The target is a globin domain-containing protein from Capitella teleta: MVDLTEQQKTLIANGWAVIKKNLKQNGADAFILLFTMKPAYQDYFSTFKGMSMEEIALSGKMRAHGSMFMGALAGIIENLDDLECAAEILRSKVQSHEKRNIGRQHFHDLLYVVFPAFLAQKLGKDFTDEAGAAWMTAVGILMSVIDDELAKMEQLSVA

The starting binder is an antibody Fv: VH: EVQLQQFGAELVKPGASVKISCKASGYTQTYKSMDWVKQSHGKSLEWIGDILLPTGDTVYNQKFKGKATLTVDKSSSTAYMELRSLTSEDTAIYYCARIGFSYRTHWGQGTSVTVSS VL: DIVMTQSPSSLSVSAGEKVTMSCKSSQSLVLGGFLGHFLAWYQQKPGQPPKLLISGASNRQSGVPDRFTGSGSGTDFTLTISSVQAEDLAVYYCQNYLPGKPTFGAGTKLELK

Predicted starting complex, target first:
Amino acid sequence: MVDLTEQQKTLIANGWAVIKKNLKQNGADAFILLFTMKPAYQDYFSTFKGMSMEEIALSGKMRAHGSMFMGALAGIIENLDDLECAAEILRSKVQSHEKRNIGRQHFHDLLYVVFPAFLAQKLGKDFTDEAGAAWMTAVGILMSVIDDELAKMEQLSVA
Amino acid sequence: EVQLQQFGAELVKPGASVKISCKASGYTQTYKSMDWVKQSHGKSLEWIGDILLPTGDTVYNQKFKGKATLTVDKSSSTAYMELRSLTSEDTAIYYCARIGFSYRTHWGQGTSVTVSS
Amino acid sequence: DIVMTQSPSSLSVSAGEKVTMSCKSSQSLVLGGFLGHFLAWYQQKPGQPPKLLISGASNRQSGVPDRFTGSGSGTDFTLTISSVQAEDLAVYYCQNYLPGKPTFGAGTKLELK
């Protein structure tokens, strides 16, 4: 597994410090971006099915969901100096999402497509090429853990 | 710090194909998408499509499906666009760019493709 | 497709004058509570690729002079150059960068008298 450099960890921590100033709203905004970029994914959330993006943006239910998402993400991001710990947090989330039919493609779209767009918009000029590369290196590590856990879960269900 | 290198000009015959390249420097292996943009003389910019560099996944503007094919060589950090069945309407400058979901954009210098009829 | 409409198509001005150009989108470019606007402005000089000036409707890129100001919201956006310099002669394009298909305006050409 590729390790993050100390400079990469610093760049990620700096970006995270901006996001963490309002985790509740930033979590909501990340899901609004997800539903805008991938409209079909809205159907996976019975609470939000059929709602307009304007209705969702005002929804306390979306702020609550965003807060829970950001809490889990904080646990991962704030443990990048202990990748074994961060990986176990992530494996737990992969396992809990399996019962909702959320698999590799959904994690891929969230991490490789939606989250970078979210970061770019939130961090603006602070989302430098170097910072972007640091975040994408972290995303790659997370995606490799997700792939490994999904493969293990597939083998167990076959056996 | 990301730089996108394209080479100058291609003169081609109608009906032929051309493959143009875009080499990224300062780029890590996990960096995002590469976009391709057409600009005909005196006209605006048209997005052709993008390719996600880590995976090779592509998205095309419907107008350019069948006309353009996007590929990437990860080992050399080089993206390619092949244009097939060229006509005079394909005469343009073609840019590679990074404009996807990144705040900062980077543009190559463009490759001029001239289709002589 | 989101249609981006720029006006005027050209401007001819004297150095030092203030210029204003308009960009209108066929759909709102706003997302979420804090995501802001997915609208960019580019400058393109002859023989050069486009250069990003402004993203998020109003956020100047590093190295872009203070005389360039982006403003507007929703579907109506404006680029203002407070005192035009000779080096500002270019075509200016607005671009929607909402996820999906990026689309560009037809451009506003800025010329000196």

The site is mostly helical. The light chain (LC) meets target residues Asp29, Leu33, Thr36, Met37, Gln121 and Lys122, while the heavy chain (HC) reaches Ala117 and the stretch around Asp129. Binder residues always carry HC or LC, and target residues have no prefix. Numbering is sequential along each chain.

All structures and binding changes here are computed predictions, not experimental observations. Each step is compared with the reference, the best design so far.

## Step 1: HC F101I and LC P99E

HC Phe101 in CDR-H3 rests on Ala117, and LC Pro99 in CDR-L3 lies against Leu33 and Met37. Do these substitutions leave predicted affinity intact?

Prediction: No, affinity drops sharply, and the starting design remains the reference. The variant cannot be placed reliably on the target. Glutamate probably suits the hydrophobic patch poorly, but either substitution could be responsible.

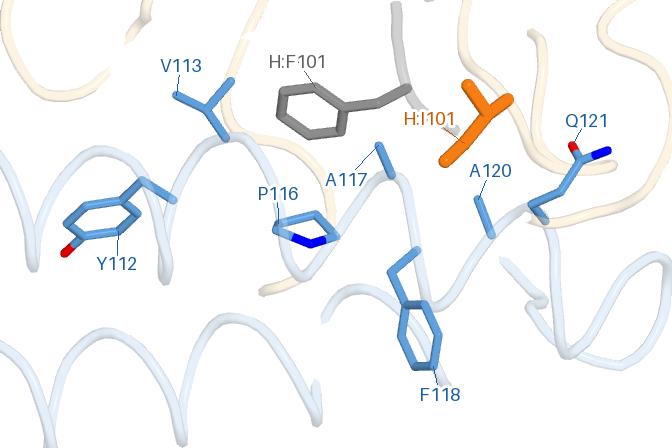
HC F101I laid onto the earlier pose near Pro116, Ala117 and Ala120, with the old side chain gray, the new one orange and target residues blue. Dashes in these pictures mark polar contacts in a single prediction; the text counts only contacts that most of the models share.

## Step 2: LC F34S

In CDR-L1, LC Phe34 touches Asn22 and Gln25, and its backbone hydrogen-bonds to Asp29 and Lys122. Quick check on serine: gain, loss, or wash?

Prediction: Gain, and LC F34S enters the reference. Serine keeps the backbone bonds and adds side-chain hydrogen bonds to Asp29 and Lys122. A hydroxyl likely suits these charged neighbours better than an aromatic ring.

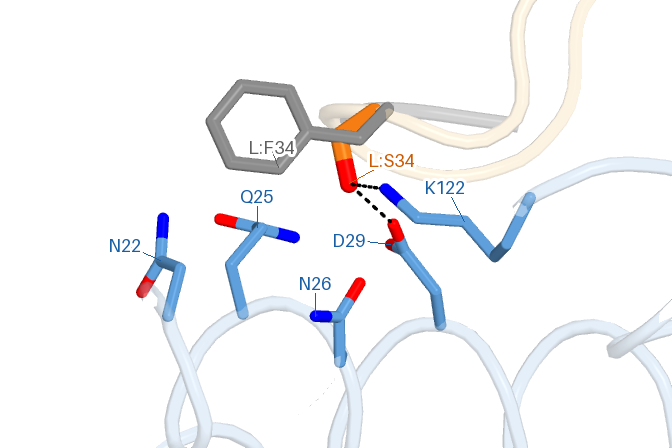
LC F34S with Asn22, Gln25, Asp29 and Lys122.

## Step 3: HC D57S

HC Asp57 in CDR-H2 only grazes His108. Statement: serine here would impair recognition of the target. True?

Prediction: Not true; recognition stays about steady, and the reference is unchanged. Serine also just grazes His108, so little seems to depend on this position in this pose.

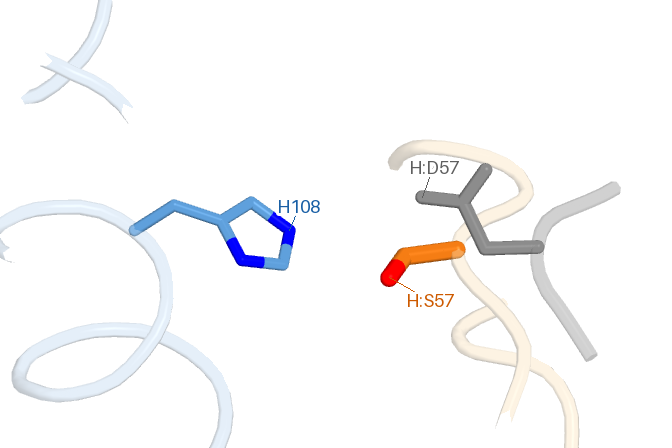
HC D57S beside His108.

## Step 4: LC G32S

LC Gly32 in CDR-L1 makes only faint contact with Asp29 and Ile32. Does serine leave predicted affinity as it is?

Prediction: No, affinity actually increases, and the substitution is kept. Serine hydrogen-bonds to Asp29, while neighbouring backbone bonds to that residue disappear and the HC gains some packing. The hydroxyl may be the better partner for the carboxylate.

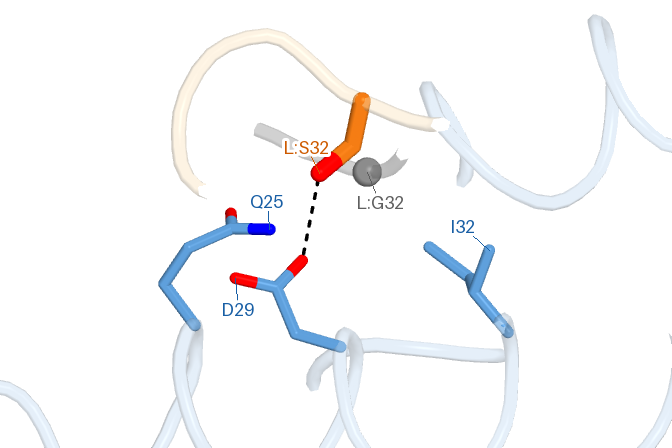
LC G32S with Gln25, Asp29 and Ile32.

## Step 5: HC D57G and LC S32R

HC Asp57 now hydrogen-bonds to His108, as LC Ser32 does to Asp29. Is replacing both a gain, a loss, or a wash?

Prediction: Loss, so neither is kept. LC Arg32 forms a salt bridge with Asp29, touches Ile32 and bonds to the Ala57 backbone, while HC Gly57 lets go of His108. Confining a long arginine or loosening CDR-H2 might outweigh the new contacts, but the effects cannot be separated.

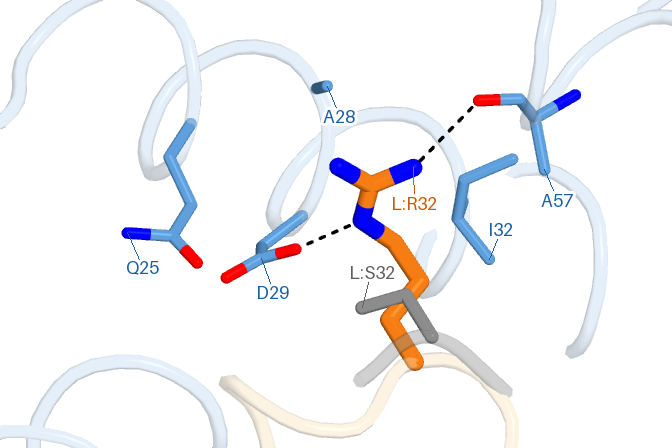
LC S32R with Asp29, Ile32 and Ala57.

## Step 6: HC D57S and HC F101W

HC Asp57 bonds to His108, and HC Phe101 sits against Ala117. Statement: this pair of substitutions would impair recognition. True?

Prediction: Not true; recognition improves, and both are carried forward. HC Ser57 only brushes His108, whereas HC Trp101 spreads across Pro116, Ala120, Phe127 and Gly132. The larger ring plausibly fills this nonpolar surface better, although tryptophan is not tested alone.

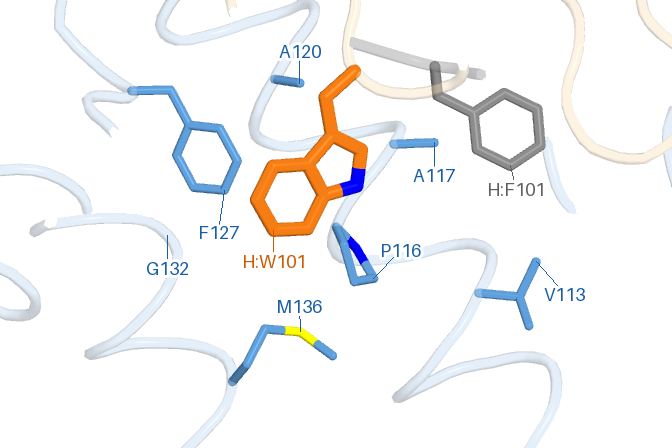
HC F101W with Pro116, Ala117, Ala120, Phe127 and Gly132.

## Step 7: LC L35F and LC Y97K

LC Leu35 in CDR-L1 leans on Asp29 and bonds to Gln121 through its backbone. LC Tyr97 in CDR-L3 touches and hydrogen-bonds to Gln121. Does predicted affinity survive both substitutions intact?

Prediction: No, affinity drops, and the reference stands. LC Phe35 adds contact with Leu33, Phe118, Gln121 and Lys122, but LC Lys97 finds no lasting partner. Losing the tyrosine's hold on Gln121 is one possible cause, and crowding by the new ring is another.

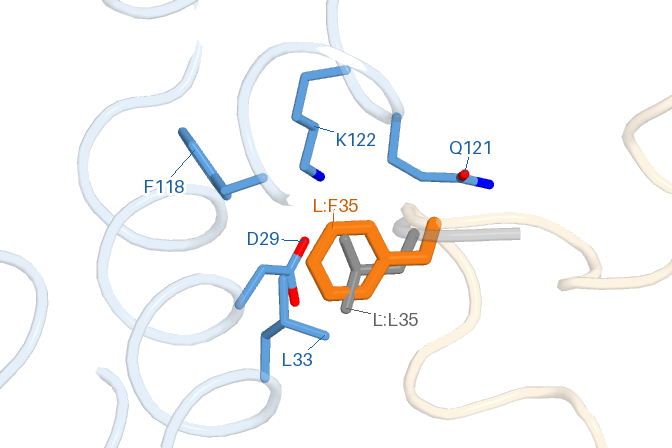
LC L35F with Asp29, Leu33, Phe118, Gln121 and Lys122.

## Step 8: HC L52I

HC Leu52 in CDR-H2 lies against His108 and Tyr112. Quick check on isoleucine: gain, loss, or wash?

Prediction: Wash, so leucine stays. Isoleucine keeps only the Tyr112 contact, but HC Thr55 takes up His108, which may compensate.

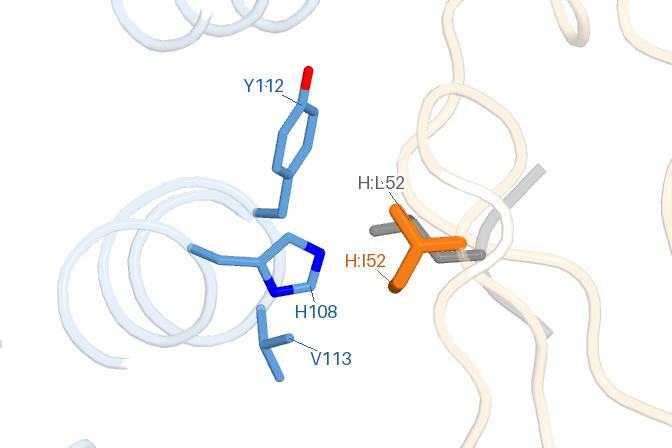
HC L52I with His108, Tyr112 and Val113.

## Step 9: HC R104S and LC P99F

HC Arg104 in CDR-H3 touches Thr128 and bonds to the backbone of Lys125 and Phe127. LC Pro99 rests on Leu33 and Met37. Statement: replacing both would impair recognition. True?

Prediction: True, and severely, so neither is kept. HC Ser104 makes no stable contact, and LC Phe99 meets Thr36 instead of the proline's hydrophobic partners. HC Tyr27 also loses Asp129 and Glu130. Both substitutions could contribute.

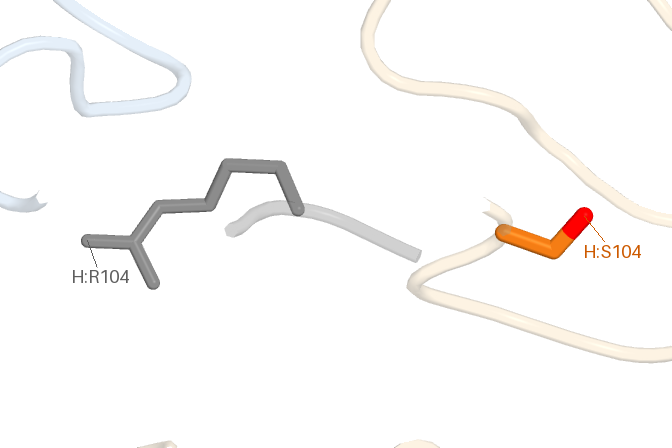
HC R104S, with the old binder laid onto the new pose and no target residue near enough to draw.

## Step 10: LC R60E

LC Arg60 in CDR-L2 has no lasting contact with the target. Does reversing its charge leave predicted affinity intact?

Prediction: Yes, affinity is essentially intact, and the reference is unchanged. Glutamate does not engage the target either, which likely explains the tolerance. HC Arg104 loses its bonds to the target backbone at no evident cost.

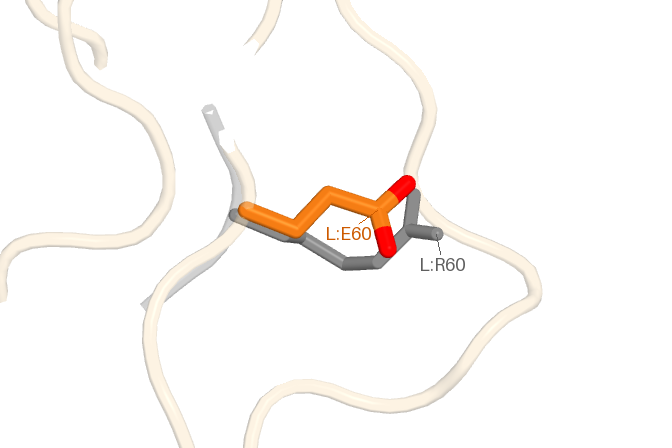
LC R60E, with no target residue near enough to draw.

## Step 11: LC L31P

LC Leu31 in CDR-L1 presses against Leu33 and Thr36. Is proline a gain, a loss, or a wash?

Prediction: Gain, and LC L31P joins the reference. Proline only skims Ile32, Leu33 and Thr36, and some HC contacts vanish, so contacts do not explain the result. It may stiffen the loop in a useful shape.

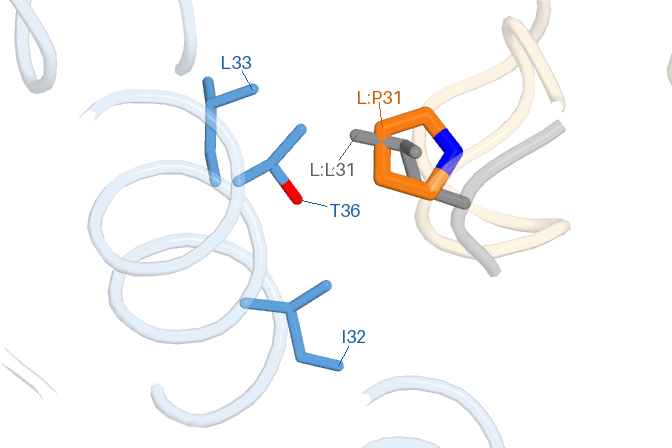
LC L31P with Ile32, Leu33 and Thr36.

## Step 12: LC P99V

LC Pro99 still sits on Leu33 and Met37. Statement: valine here would impair recognition. True?

Prediction: True; recognition is greatly impaired, and proline stays. Valine makes only glancing contact with Thr36 and Met37. Being nonpolar is apparently not enough, and the ring's shape or backbone constraint probably matters. This also fits the losses in steps 1 and 9.

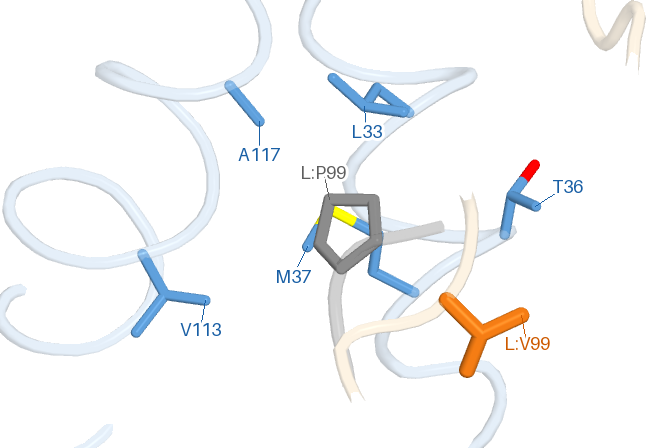
LC P99V with Leu33, Thr36 and Met37.

## Step 13: LC L98Y

LC Leu98 in CDR-L3 touches Thr36. Does tyrosine leave predicted affinity intact?

Prediction: No, affinity falls steeply, and leucine stays. Tyrosine keeps Thr36 and adds Leu33, so the contacts offer no clear explanation. Its bulk might disturb the loop beside LC Pro99.

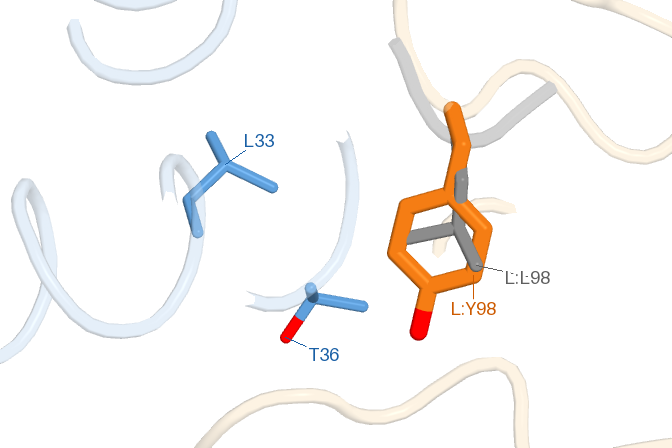
LC L98Y with Leu33 and Thr36.

## Step 14: LC L35T

LC Leu35 lies against Asp29, with its backbone bonded to Gln121. Quick check on threonine: gain, loss, or wash?

Prediction: A large loss, and the reference stands. No dependable bound structure emerges, so the new contacts are unknown. A shorter, polar, beta-branched side chain may pack poorly or reshape CDR-L1.

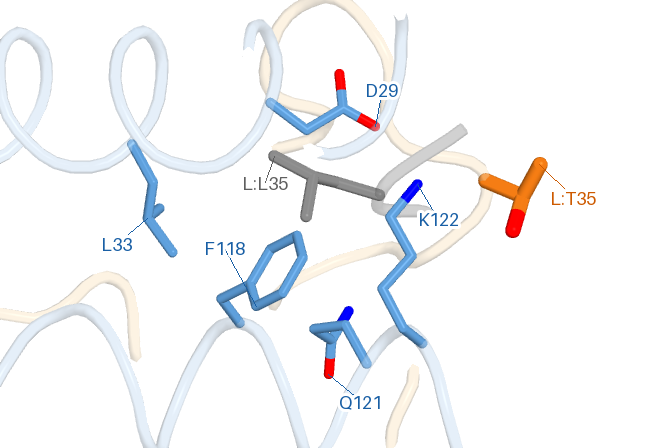
LC L35T laid onto the earlier pose near Asp29, Leu33, Phe118 and Gln121.

## Step 15: LC S34G

LC Ser34 hydrogen-bonds to Asp29 and Lys122, and its backbone also bonds to Lys122. Statement: glycine would impair recognition. True?

Prediction: True, recognition is impaired, so serine stays. Only the backbone bond survives. Together with step 2, this suggests that the hydroxyl itself helps, beyond any benefit of a small residue.

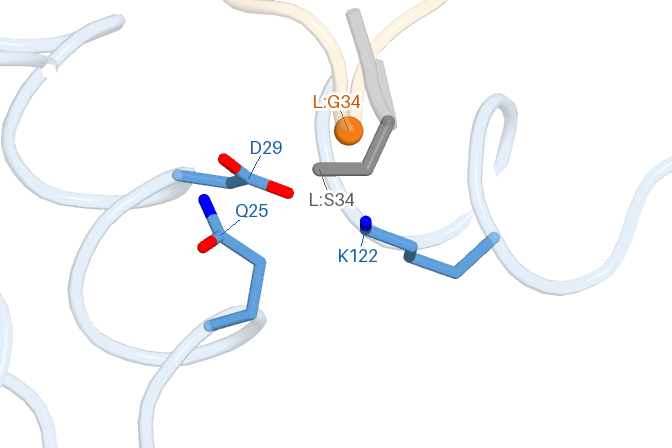
LC S34G with Gln25, Asp29 and Lys122.

## Step 16: LC F38E

LC Phe38 in CDR-L1 contacts Leu33 and Gln121. Does glutamate leave predicted affinity intact?

Prediction: No, affinity drops sharply, and phenylalanine stays. The variant's position on the target is uncertain. Trading a ring for a charge beside Leu33 probably sacrifices packing and adds a cost for shedding water.

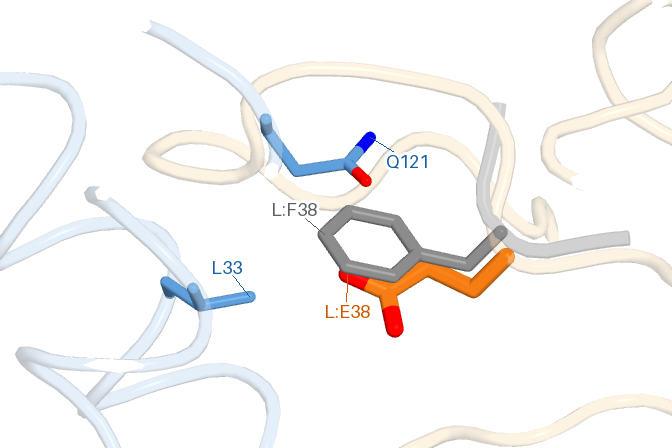
LC F38E laid onto the earlier pose near Leu33 and Gln121.

## Step 17: LC H37N and LC G100Q

LC His37 in CDR-L1 just brushes Gln121, and LC Gly100 in CDR-L3 hardly reaches Met37. Is this pair a gain, a loss, or a wash?

Prediction: Wash, and neither is kept. The backbone of LC Asn37 bonds to Gln121, and LC Gln100 settles against Met37 and Val113. These additions may be offset by the cost of placing an amide on a nonpolar surface.

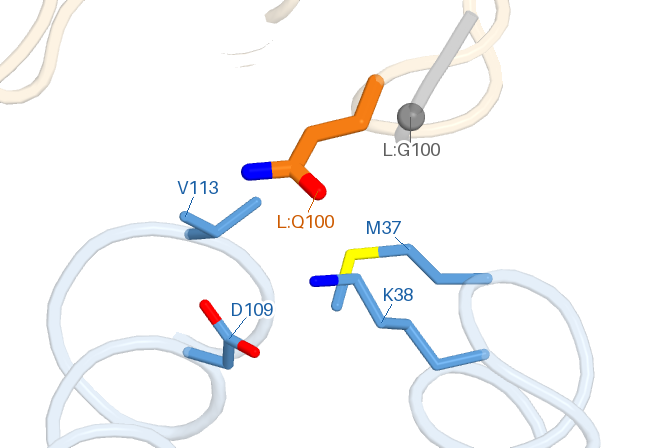
LC G100Q with Met37, Lys38, Asp109 and Val113.

## The best design

The reference from step 11 is the best overall and is predicted to bind far better than the start. It carries HC D57S, HC F101W, LC L31P, LC G32S and LC F34S.

Its sequence: VH: EVQLQQFGAELVKPGASVKISCKASGYTQTYKSMDWVKQSHGKSLEWIGDILLPTGSTVYNQKFKGKATLTVDKSSSTAYMELRSLTSEDTAIYYCARIGWSYRTHWGQGTSVTVSS VL: DIVMTQSPSSLSVSAGEKVTMSCKSSQSLVPSGSLGHFLAWYQQKPGQPPKLLISGASNRQSGVPDRFTGSGSGTDFTLTISSVQAEDLAVYYCQNYLPGKPTFGAGTKLELK

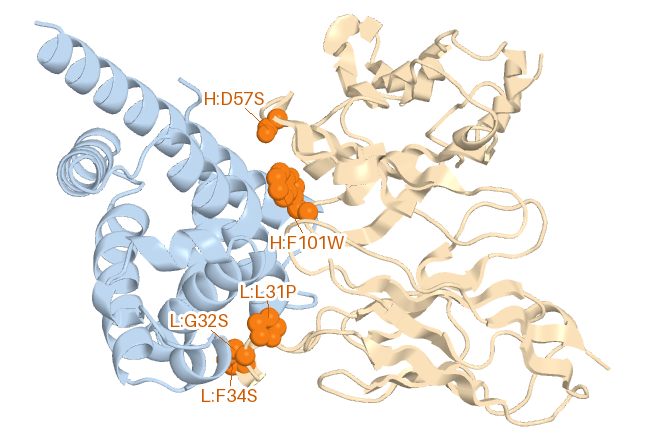
The whole final complex, with the target pale blue, the binder pale orange and side chains that differ from the start as orange spheres.

## What this target wants

The predictions favor small hydroxyl side chains facing the charged part of the site: LC Ser32 for Asp29, and LC Ser34 for Asp29 and Lys122. They also prefer proline to leucine at LC position 31, possibly for loop shape.

Nearby, they favor closely fitted nonpolar residues: LC Leu35 by Asp29 and Gln121, LC Phe38 on Leu33 and Gln121, LC Leu98 on Thr36, and LC Pro99 on Leu33 and Met37. HC Trp101, which arrives together with HC Ser57, covers Pro116, Phe127, Gly132 and Met136 in the final model, while HC Ser102 hydrogen-bonds to Asp129. Either leucine or isoleucine at HC position 52 serves against Tyr112.

The predictions disfavor replacing LC Pro99, removing the hydroxyl of LC Ser34, enlarging LC Leu98 to tyrosine, and making LC Leu35 or LC Phe38 polar or charged. Extra contacts alone are a poor guide, since several larger side chains touch more of the target in designs whose predicted binding is no better.